Our starting design is a nanobody that sits, in the model, with its CDR2 and CDR3 loops against a largely helical face of a plasmid stabilization system protein from Aggregatibacter actinomycetemcomitans.

Here is the target sequence: MHKIIYSENAVQDFEHIVFDLTEYAGFSSAITIFEDIKQAIEVLAYMPLMGVAGSVEGTREIYVRGYRIVYRVSSTEIQISTIIHCKRLYPNFFSNHAFF

And here is the starting nanobody: QVQLQESGGGLVQAGGSLRLSCAASGRTVSSLIMGWFRQAPGKEREFVATVSPILGLPVYADFVKGRFTLSRDNAKNMVYLQMNSLKPEDTAVYYCGASTRREVTKKPEEYDYWGQGTQVTVSS

Backbone model:
């Protein structure tokens, strides 16, 4: 079973997502969506390769609730790099996201 | 207005474990970015781990490599650092810090409140 590790950037992405969703749909709805995304990420600990090959070399992606979750797999870890809305460009020229 | 008190430091053999505690007062730990830093003699204060306020998602320094686990107990207003597989290079004073920022940060200058520190010494 791999350990789930969030990068600083991925945590910031989650914070922004929850903040934005709270403004849009209320806190209860935002937390529900956050929990759905977190649950899907936790499945990667058991199924590290379930995501498709990502747009950035060496990454993999899963899609949850309209969000793209970009991660890398090592022998022991699932490294969550970014969480971004699916309608945003990725990899994009707006972003200085740190990757593991 | 926010007061932080660390405990749980001590002397331990290499390969051993310690759990550091940080008691907070004045504000709930779920309303603050809480973090652990360390400082060895002659070195700058170094990021160890932090946790996002509401979401409770931890971020660790690269050198941790799964050996340390940050957790919170919101009911007791406590933050913990479980340190396993300790090495002599982990010897330092460990500080609990709190930030009122909205985003997690690894930068010690972005933390507004600090505890007194607790000494961790790992013998070989």
């Amino acid at each position: 079973m791999h350990k789930i590790i969030y990068s600083e950037n991925a945590v910031q992405d989650f914070e922004h997502i929850v903040f934005d969703l709270t403004e849009y749909a209320g806190f209860s709805s935002a937390i529900t969506i956050f929990e759905d995304i977190k649950q899907a990420i936790e499945v990667l600990a058991y199924m590290p390769l379930m995501g498709v090959a990502g747009s950035v070399e060496g990454t993999r992606e899963i899609y949850v609730r309209g969000y793209r979750i970009v991660y890398r797999v090592s022998s022991t870890e699932i490294q969550i790099s970014t969480i971004i809305h699916c309608k945003r460009l990725y990899p994009n020229f707006f972003s200085n996201h740190a990757f593991f | 207005q926010v007061q932080l008190q660390e405990s749980g430091g001590g002397l331990v053999q290499a390969g051993g474990s310690l759990r550091l505690s940080c008691a907070a007062s004045g504000r709930t730990v779920s309303s603050l970015i809480m973090g652990w830093f360390r400082q060895a003699p002659g070195k700058e204060r170094e990021f160890v781990a932090t946790v996002s306020p509401i979401l409770g998602l931890p971020v660790y320094a690269d050198f941790v490599k799964g050996r340390f686990t940050l957790s919170r107990d919101n009911a007791k207003n406590m933050v913990y650092l479980q340190m396993n597989s300790l090495k002599p290079e982990d010897t330092a004073v460990y500080y609990c810090g709190a930030s009122t920022r909205r985003e997690v940060t690894k930068k010690p200058e972005e933390y507004d409140y600090w505890g007194q520190g607790t000494q961790v010494t790992v013998s070989s």

We number residues sequentially along each chain, without an antibody numbering scheme. Every structure is a prediction, and every change in binding is a computer's assessment of that structure, not a measurement.

From CDR2, Leu55 and Leu57 share the target's Phe14 and Phe34, with Leu55 also reaching its Glu15 and Val18, and Leu57 its Val11. The nanobody's Ser52 rests against the target's Glu15, and Val59 against its Glu8 and Val11. From CDR3, Arg102 lies on the target's Phe19, Glu103 meets its Gln12 and hydrogen-bonds to its His16, and Lys106 touches its Glu8. The nanobody's Val104 contacts the target's Val11 and Gln12, with a backbone hydrogen bond to the latter.

Each variant mutates the baseline, our best design so far, and is compared with it.

We begin with serine in place of Pro58 and alanine in place of Val59, and predicted binding is much weaker. Pro58 only grazes the target's Val11, while Val59 covers its Glu8 and Val11. The variant has no reliable placement. Losing proline's rigidity or valine's bulk could be responsible, and we cannot separate the two.

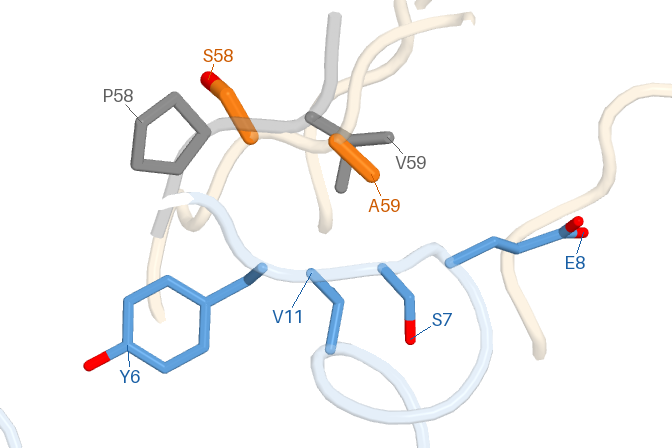
Alanine in place of Val59 and serine in place of Pro58 near the target's Glu8 and Val11, with old side chains gray, new ones orange and target residues blue. Each close-up shows one of several predicted models, with close polar atoms joined by dashes; the description keeps to bonds found in a majority of the models.

With alanine in place of Pro53 and lysine in place of Leu57, the predicted effect is strongly negative. Pro53 hardly meets the target's Glu15, but Leu57 lies among its Val11, Phe14 and Phe34. The model cannot settle on a binding position. A charge in that greasy patch is a plausible cause, though both mutations remain suspects.

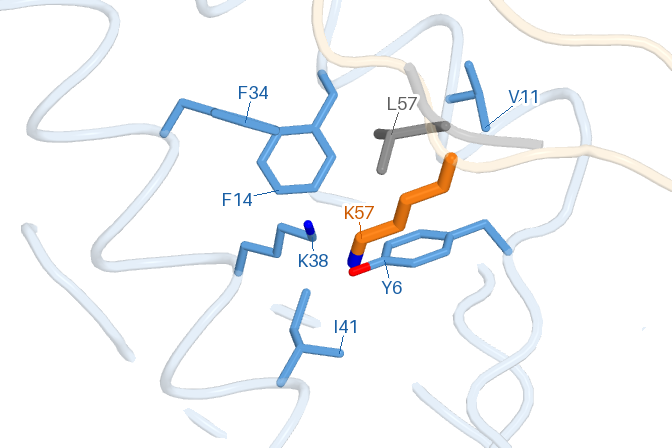
Lysine in place of Leu57, overlaid on the earlier pose, near the target's Val11, Phe14 and Phe34.

Threonine in place of Val59, together with valine in place of Glu103, comes out far behind in the prediction. Threonine brings a hydroxyl to a position facing the target's Val11, and valine cannot make glutamate's hydrogen bond to the target's His16. Either could matter, and no trustworthy pose emerges to guide us.

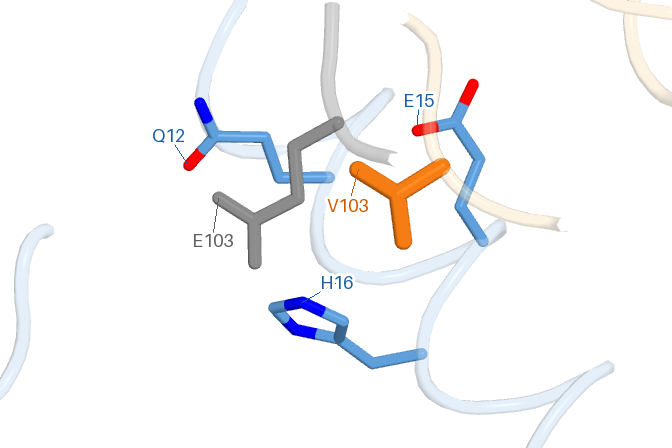
Valine in place of Glu103, with the target's Gln12, Glu15 and His16.

Leucine in place of Arg102 is predicted to diminish binding. Arginine lies against the target's Phe19, and with leucine the docking becomes uncertain. Perhaps arginine's reach and flat, charged tip suit that ring better than a short, branched hydrocarbon does.

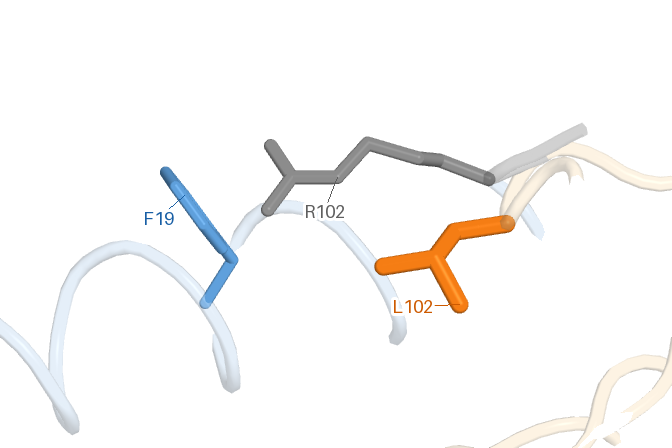
Leucine in place of Arg102, overlaid on the earlier pose, beside the target's Phe19.

Now take glycine in place of Pro53 and isoleucine in place of Val104: predicted binding is stronger. Glycine gives up proline's faint touch on the target's Glu15. Isoleucine keeps valine's contacts, extends to the target's Glu8 and Glu15, and adds a backbone hydrogen bond to Glu15, while the nanobody's Glu103 slips off the target's His16. The extra carbon may fill the site better, but glycine's flexibility could also contribute. Both mutations enter the baseline.

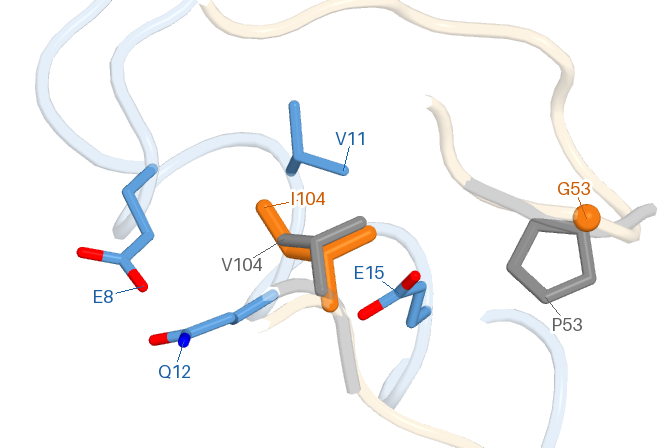
Isoleucine in place of Val104 and glycine in place of Pro53, with the target's Glu8, Val11, Gln12 and Glu15.

Lysine in place of Ile104 is predicted to be very harmful. Isoleucine nestles between the target's Glu8, Val11, Gln12 and Glu15, and lysine leaves us without a dependable complex. The nearby acids might seem to invite a positive charge, but a close nonpolar fit appears to matter more.

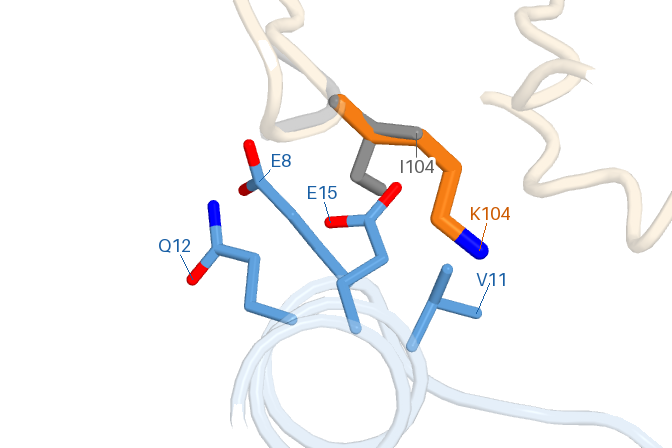
Lysine in place of Ile104, overlaid on the earlier pose, among the target's Glu8, Val11, Gln12 and Glu15.

When we put tryptophan in place of Thr105, the variant falls far behind in the prediction. Threonine only brushes the target's Glu8, so there is little direct contact to lose, yet the binding position becomes unclear. The large ring may crowd the interface or reshape CDR3.

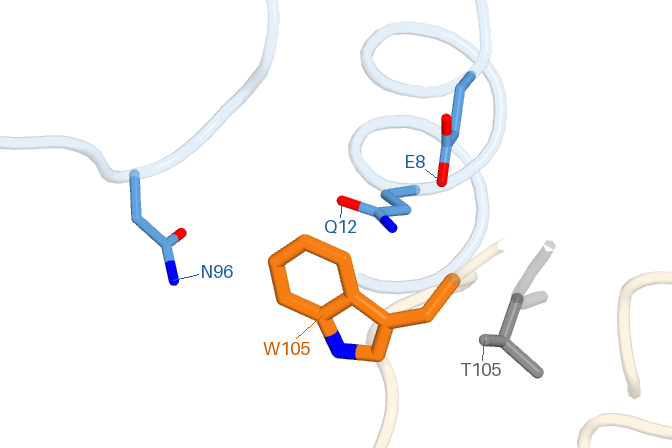
Tryptophan in place of Thr105, with the target's Glu8, Gln12 and Asn96.

Next comes threonine in place of Val59 with serine in place of Arg102, and the predicted effect is heavily negative. The original residues touch the target's Glu8 and Val11, and its Phe19, respectively. Serine is probably too short to cover that ring, and threonine again adds polarity. With no convincing pose, the blame stays undivided.

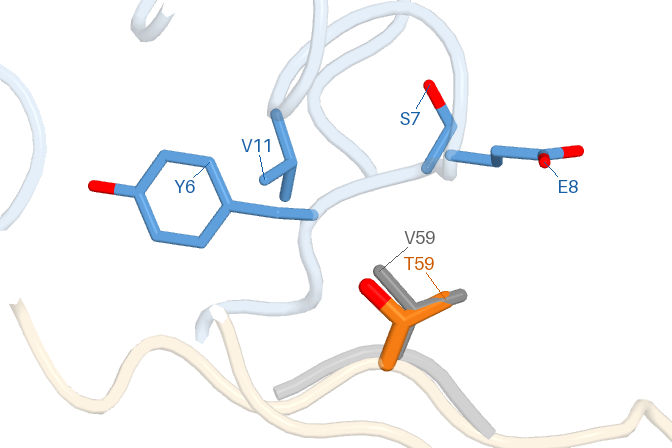
Threonine in place of Val59, overlaid on the earlier pose, near the target's Glu8 and Val11.

Leucine in place of Ile104 makes predicted binding much weaker. The backbone hydrogen bonds to the target's Gln12 and Glu15 survive, but the side chain's packing shrinks to its Val11. Next door, the nanobody's Glu103 shifts from the target's Gln12 to its His16. These residues are isomers, so shape is the likely issue: isoleucine, like valine, branches right beside the backbone.

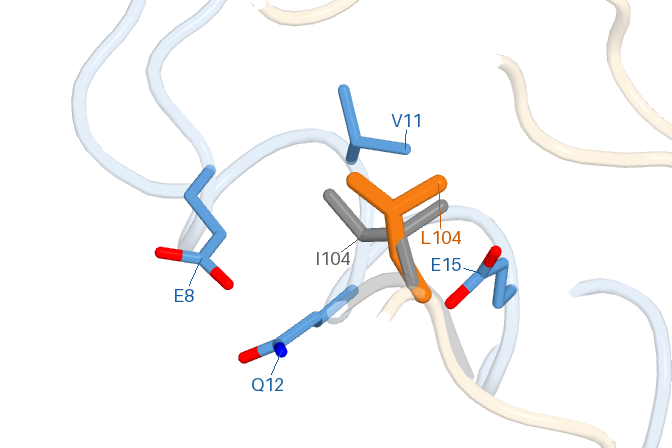
Leucine in place of Ile104, with the target's Glu8, Val11, Gln12 and Glu15.

Methionine in place of Ile104 is predicted to diminish binding sharply. It still touches the target's Glu8 and Val11 and keeps the backbone bond to Glu15, but loses the bond to Gln12 and the packing against both Gln12 and Glu15. The nanobody's Glu103 also stops leaning on that glutamine. A flexible, unbranched chain seems a poor substitute, even a hydrophobic one.

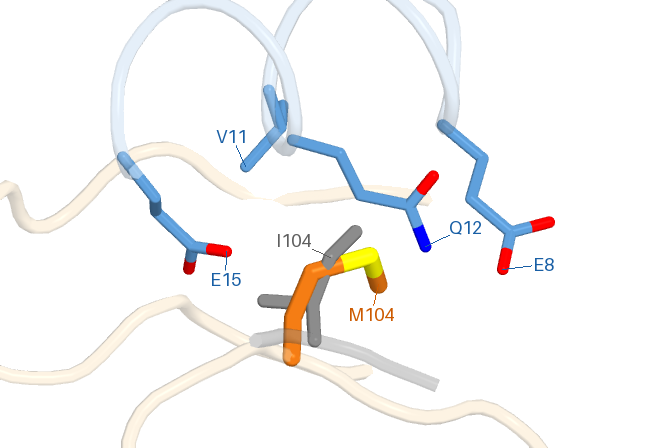
Methionine in place of Ile104, with the target's Glu8, Val11, Gln12 and Glu15.

With tyrosine in place of Arg102, predicted binding is essentially unchanged. Tyrosine keeps the contact with the target's Phe19, adds one with its Glu15, and hydrogen-bonds to the target's backbone there. Another long side chain with a flat group and a polar end can apparently do arginine's job. The added contacts bring no clear gain, so the baseline keeps arginine.

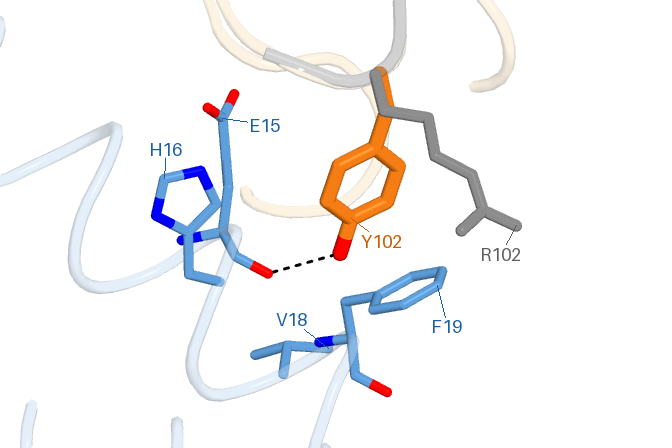
Tyrosine in place of Arg102, with the target's Glu15, His16, Val18 and Phe19.

For valine in place of Leu57, the predicted effect is strongly negative. In this baseline, leucine spans the target's Tyr6, Val11, Phe14 and Phe34, whereas the valine variant cannot be placed with confidence. Being nonpolar is apparently not enough, and leucine's length may be needed to reach those rings.

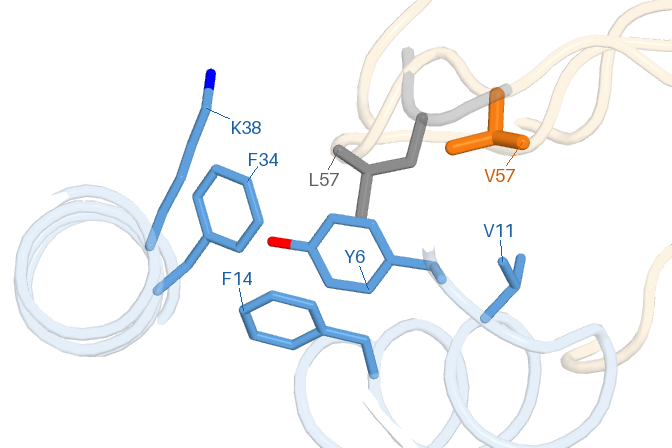
Valine in place of Leu57, with the target's Tyr6, Val11, Phe14 and Phe34.

Leucine in place of Glu103 is predicted to boost binding. Glutamate touches and hydrogen-bonds to the target's Gln12; leucine instead settles against its Glu15, His16 and Phe19, although the nanobody's Ile104 loses touch with the target's Glu8. Covering those rings, and removing a negative charge near Glu15, probably outweighs the lost bond. This mutation joins the baseline.

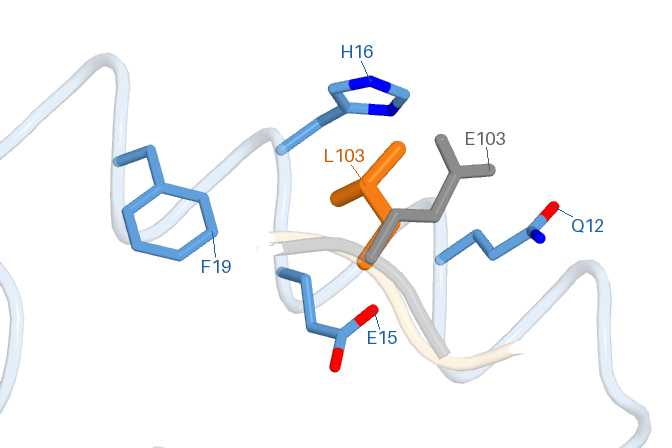
Leucine in place of Glu103, with the target's Gln12, Glu15, His16 and Phe19.

Alanine in place of Leu55, paired with lysine in place of Arg102, comes out far behind in the prediction. Leucine covers the target's Phe14, Glu15, Val18 and Phe34, and arginine its Phe19. The variant finds no well-defined position. Alanine would leave much of that hydrophobic surface bare, though this pair does not isolate its effect.

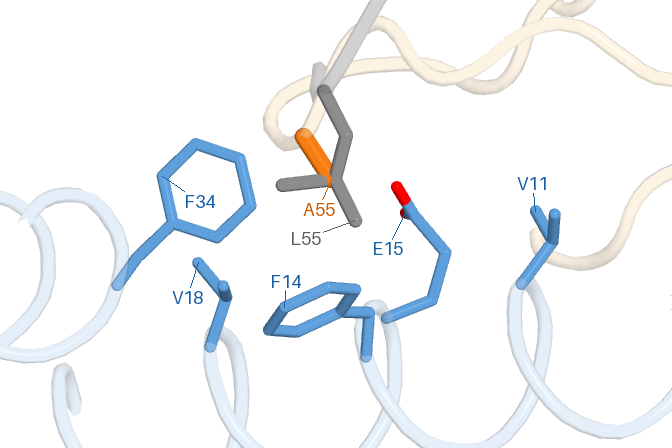
Alanine in place of Leu55, with the target's Phe14, Glu15, Val18 and Phe34.

With valine in place of Leu55 and, again, lysine in place of Arg102, predicted binding is weaker. Lysine still reaches the target's Phe19, and valine keeps leucine's contacts except the target's Val18. Elsewhere, the nanobody's Leu57 leaves the target's Val11, Ile104 no longer presses on its Glu15, and Lys106 loses a backbone hydrogen bond to its Glu8. Both loops seem to loosen.

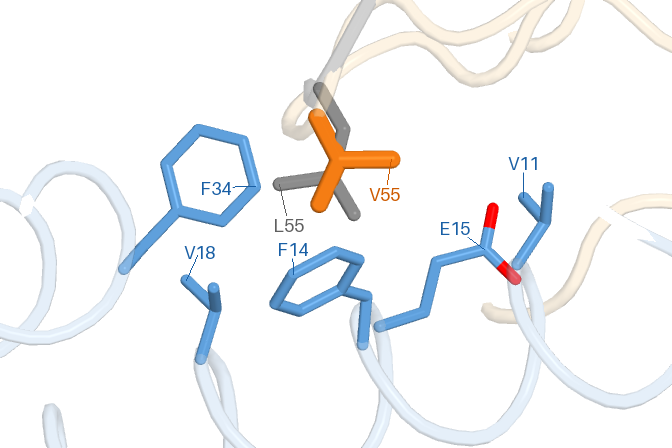
Valine in place of Leu55, with the target's Val11, Phe14, Glu15, Val18 and Phe34.

Lysine in place of Ile54 and arginine in place of Leu57 are together predicted to be very harmful. The nanobody adopts a different pose. Isoleucine rests on the target's Phe19 in the baseline, but lysine finds no lasting partner, and arginine abandons leucine's aromatic patch for Phe19. Charges seem unwelcome at these nonpolar sites, though we cannot apportion the effect.

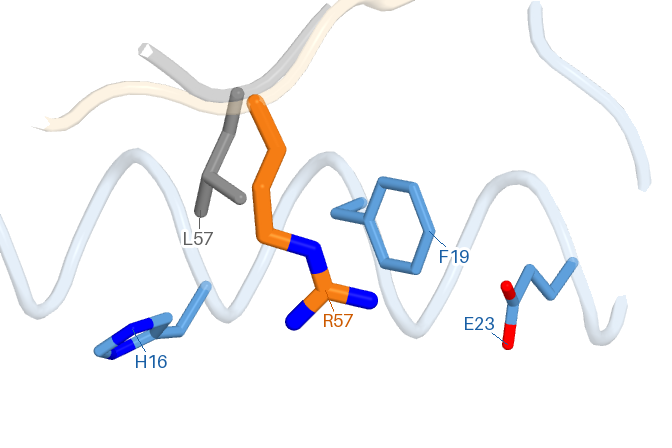
Arginine in place of Leu57, with the old binder overlaid on the new pose, near the target's His16, Phe19 and Glu23.

Valine in place of Leu55, on its own, makes predicted binding much weaker. It touches the same target residues as leucine, but its neighbors shift. The nanobody's Ser52, Leu103 and Ile104 gain packing against the target's Glu15, Gln12 and Glu8, respectively. Meanwhile Leu103 leaves the target's Phe19, Ile104 eases off its Glu15, and Lys106 loses the backbone bond to its Glu8. The shorter side chain may change how the whole nanobody sits. The contacts do not explain why the loss is smaller with Lys102 present.

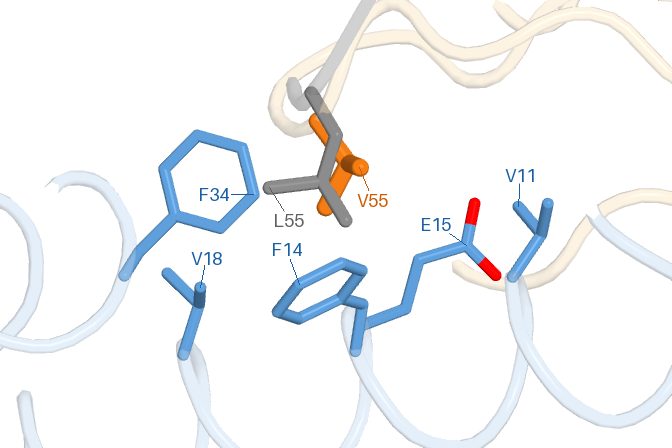
Valine in place of Leu55 as a single mutation, with the target's Phe14, Glu15, Val18 and Phe34.

Histidine in place of Leu103 lands far behind in the prediction. It keeps the target's Glu15 and His16 and hydrogen-bonds to Glu15, but lets go of Phe19, as does the nanobody's Ile54. The nanobody's Ile104 regains the target's Glu8 but loses its backbone bond to Gln12, and Lys106 trades its backbone bond to Glu8 for a salt bridge. The new polar contacts apparently cannot repay the lost packing and backbone bonds.

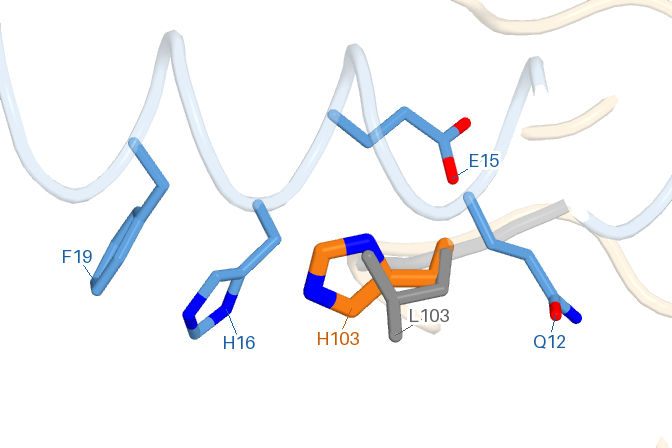
Histidine in place of Leu103, with the target's Gln12, Glu15, His16 and Phe19.

The best design overall therefore carries glycine in place of Pro53, leucine in place of Glu103 and isoleucine in place of Val104. Its interface is confidently modelled, and its predicted binding is much stronger than that of the starting nanobody.

Here is its sequence: QVQLQESGGGLVQAGGSLRLSCAASGRTVSSLIMGWFRQAPGKEREFVATVSGILGLPVYADFVKGRFTLSRDNAKNMVYLQMNSLKPEDTAVYYCGASTRRLITKKPEEYDYWGQGTQVTVSS

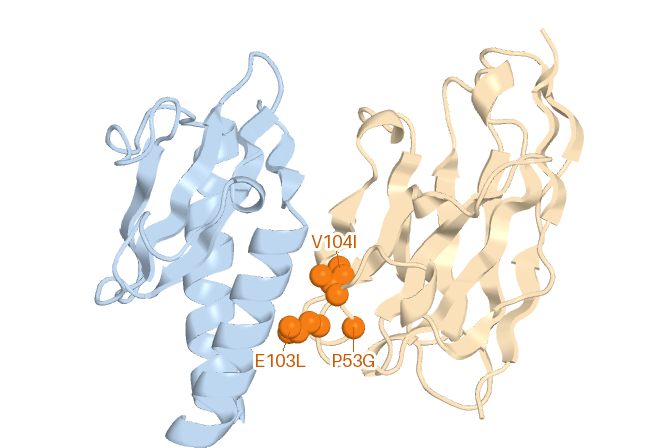
The final complex, with the target pale blue, the binder pale orange and the side chains that differ from the start as orange spheres.

So what does this target want? The predictions favor well-fitted nonpolar side chains. In CDR2, that means leucines at 55 and 57 over the target's Phe14 and Phe34. Ile54 and Val59 flank them and look worth keeping, though neither is tested alone. In CDR3, the predictions favor arginine or tyrosine at 102 against the target's Phe19, leucine at 103 across its Glu15, His16 and Phe19, and isoleucine at 104 against its Val11 and Glu15, with the backbone bonds to Gln12 and Glu15 intact. They argue against shortening the CDR2 leucines, putting charge among the target's aromatic residues at 57, using leucine, methionine or lysine at 104, or adding tryptophan's bulk at 105. Above all, they discourage giving up a snug hydrophobic fit for the sake of an extra polar contact.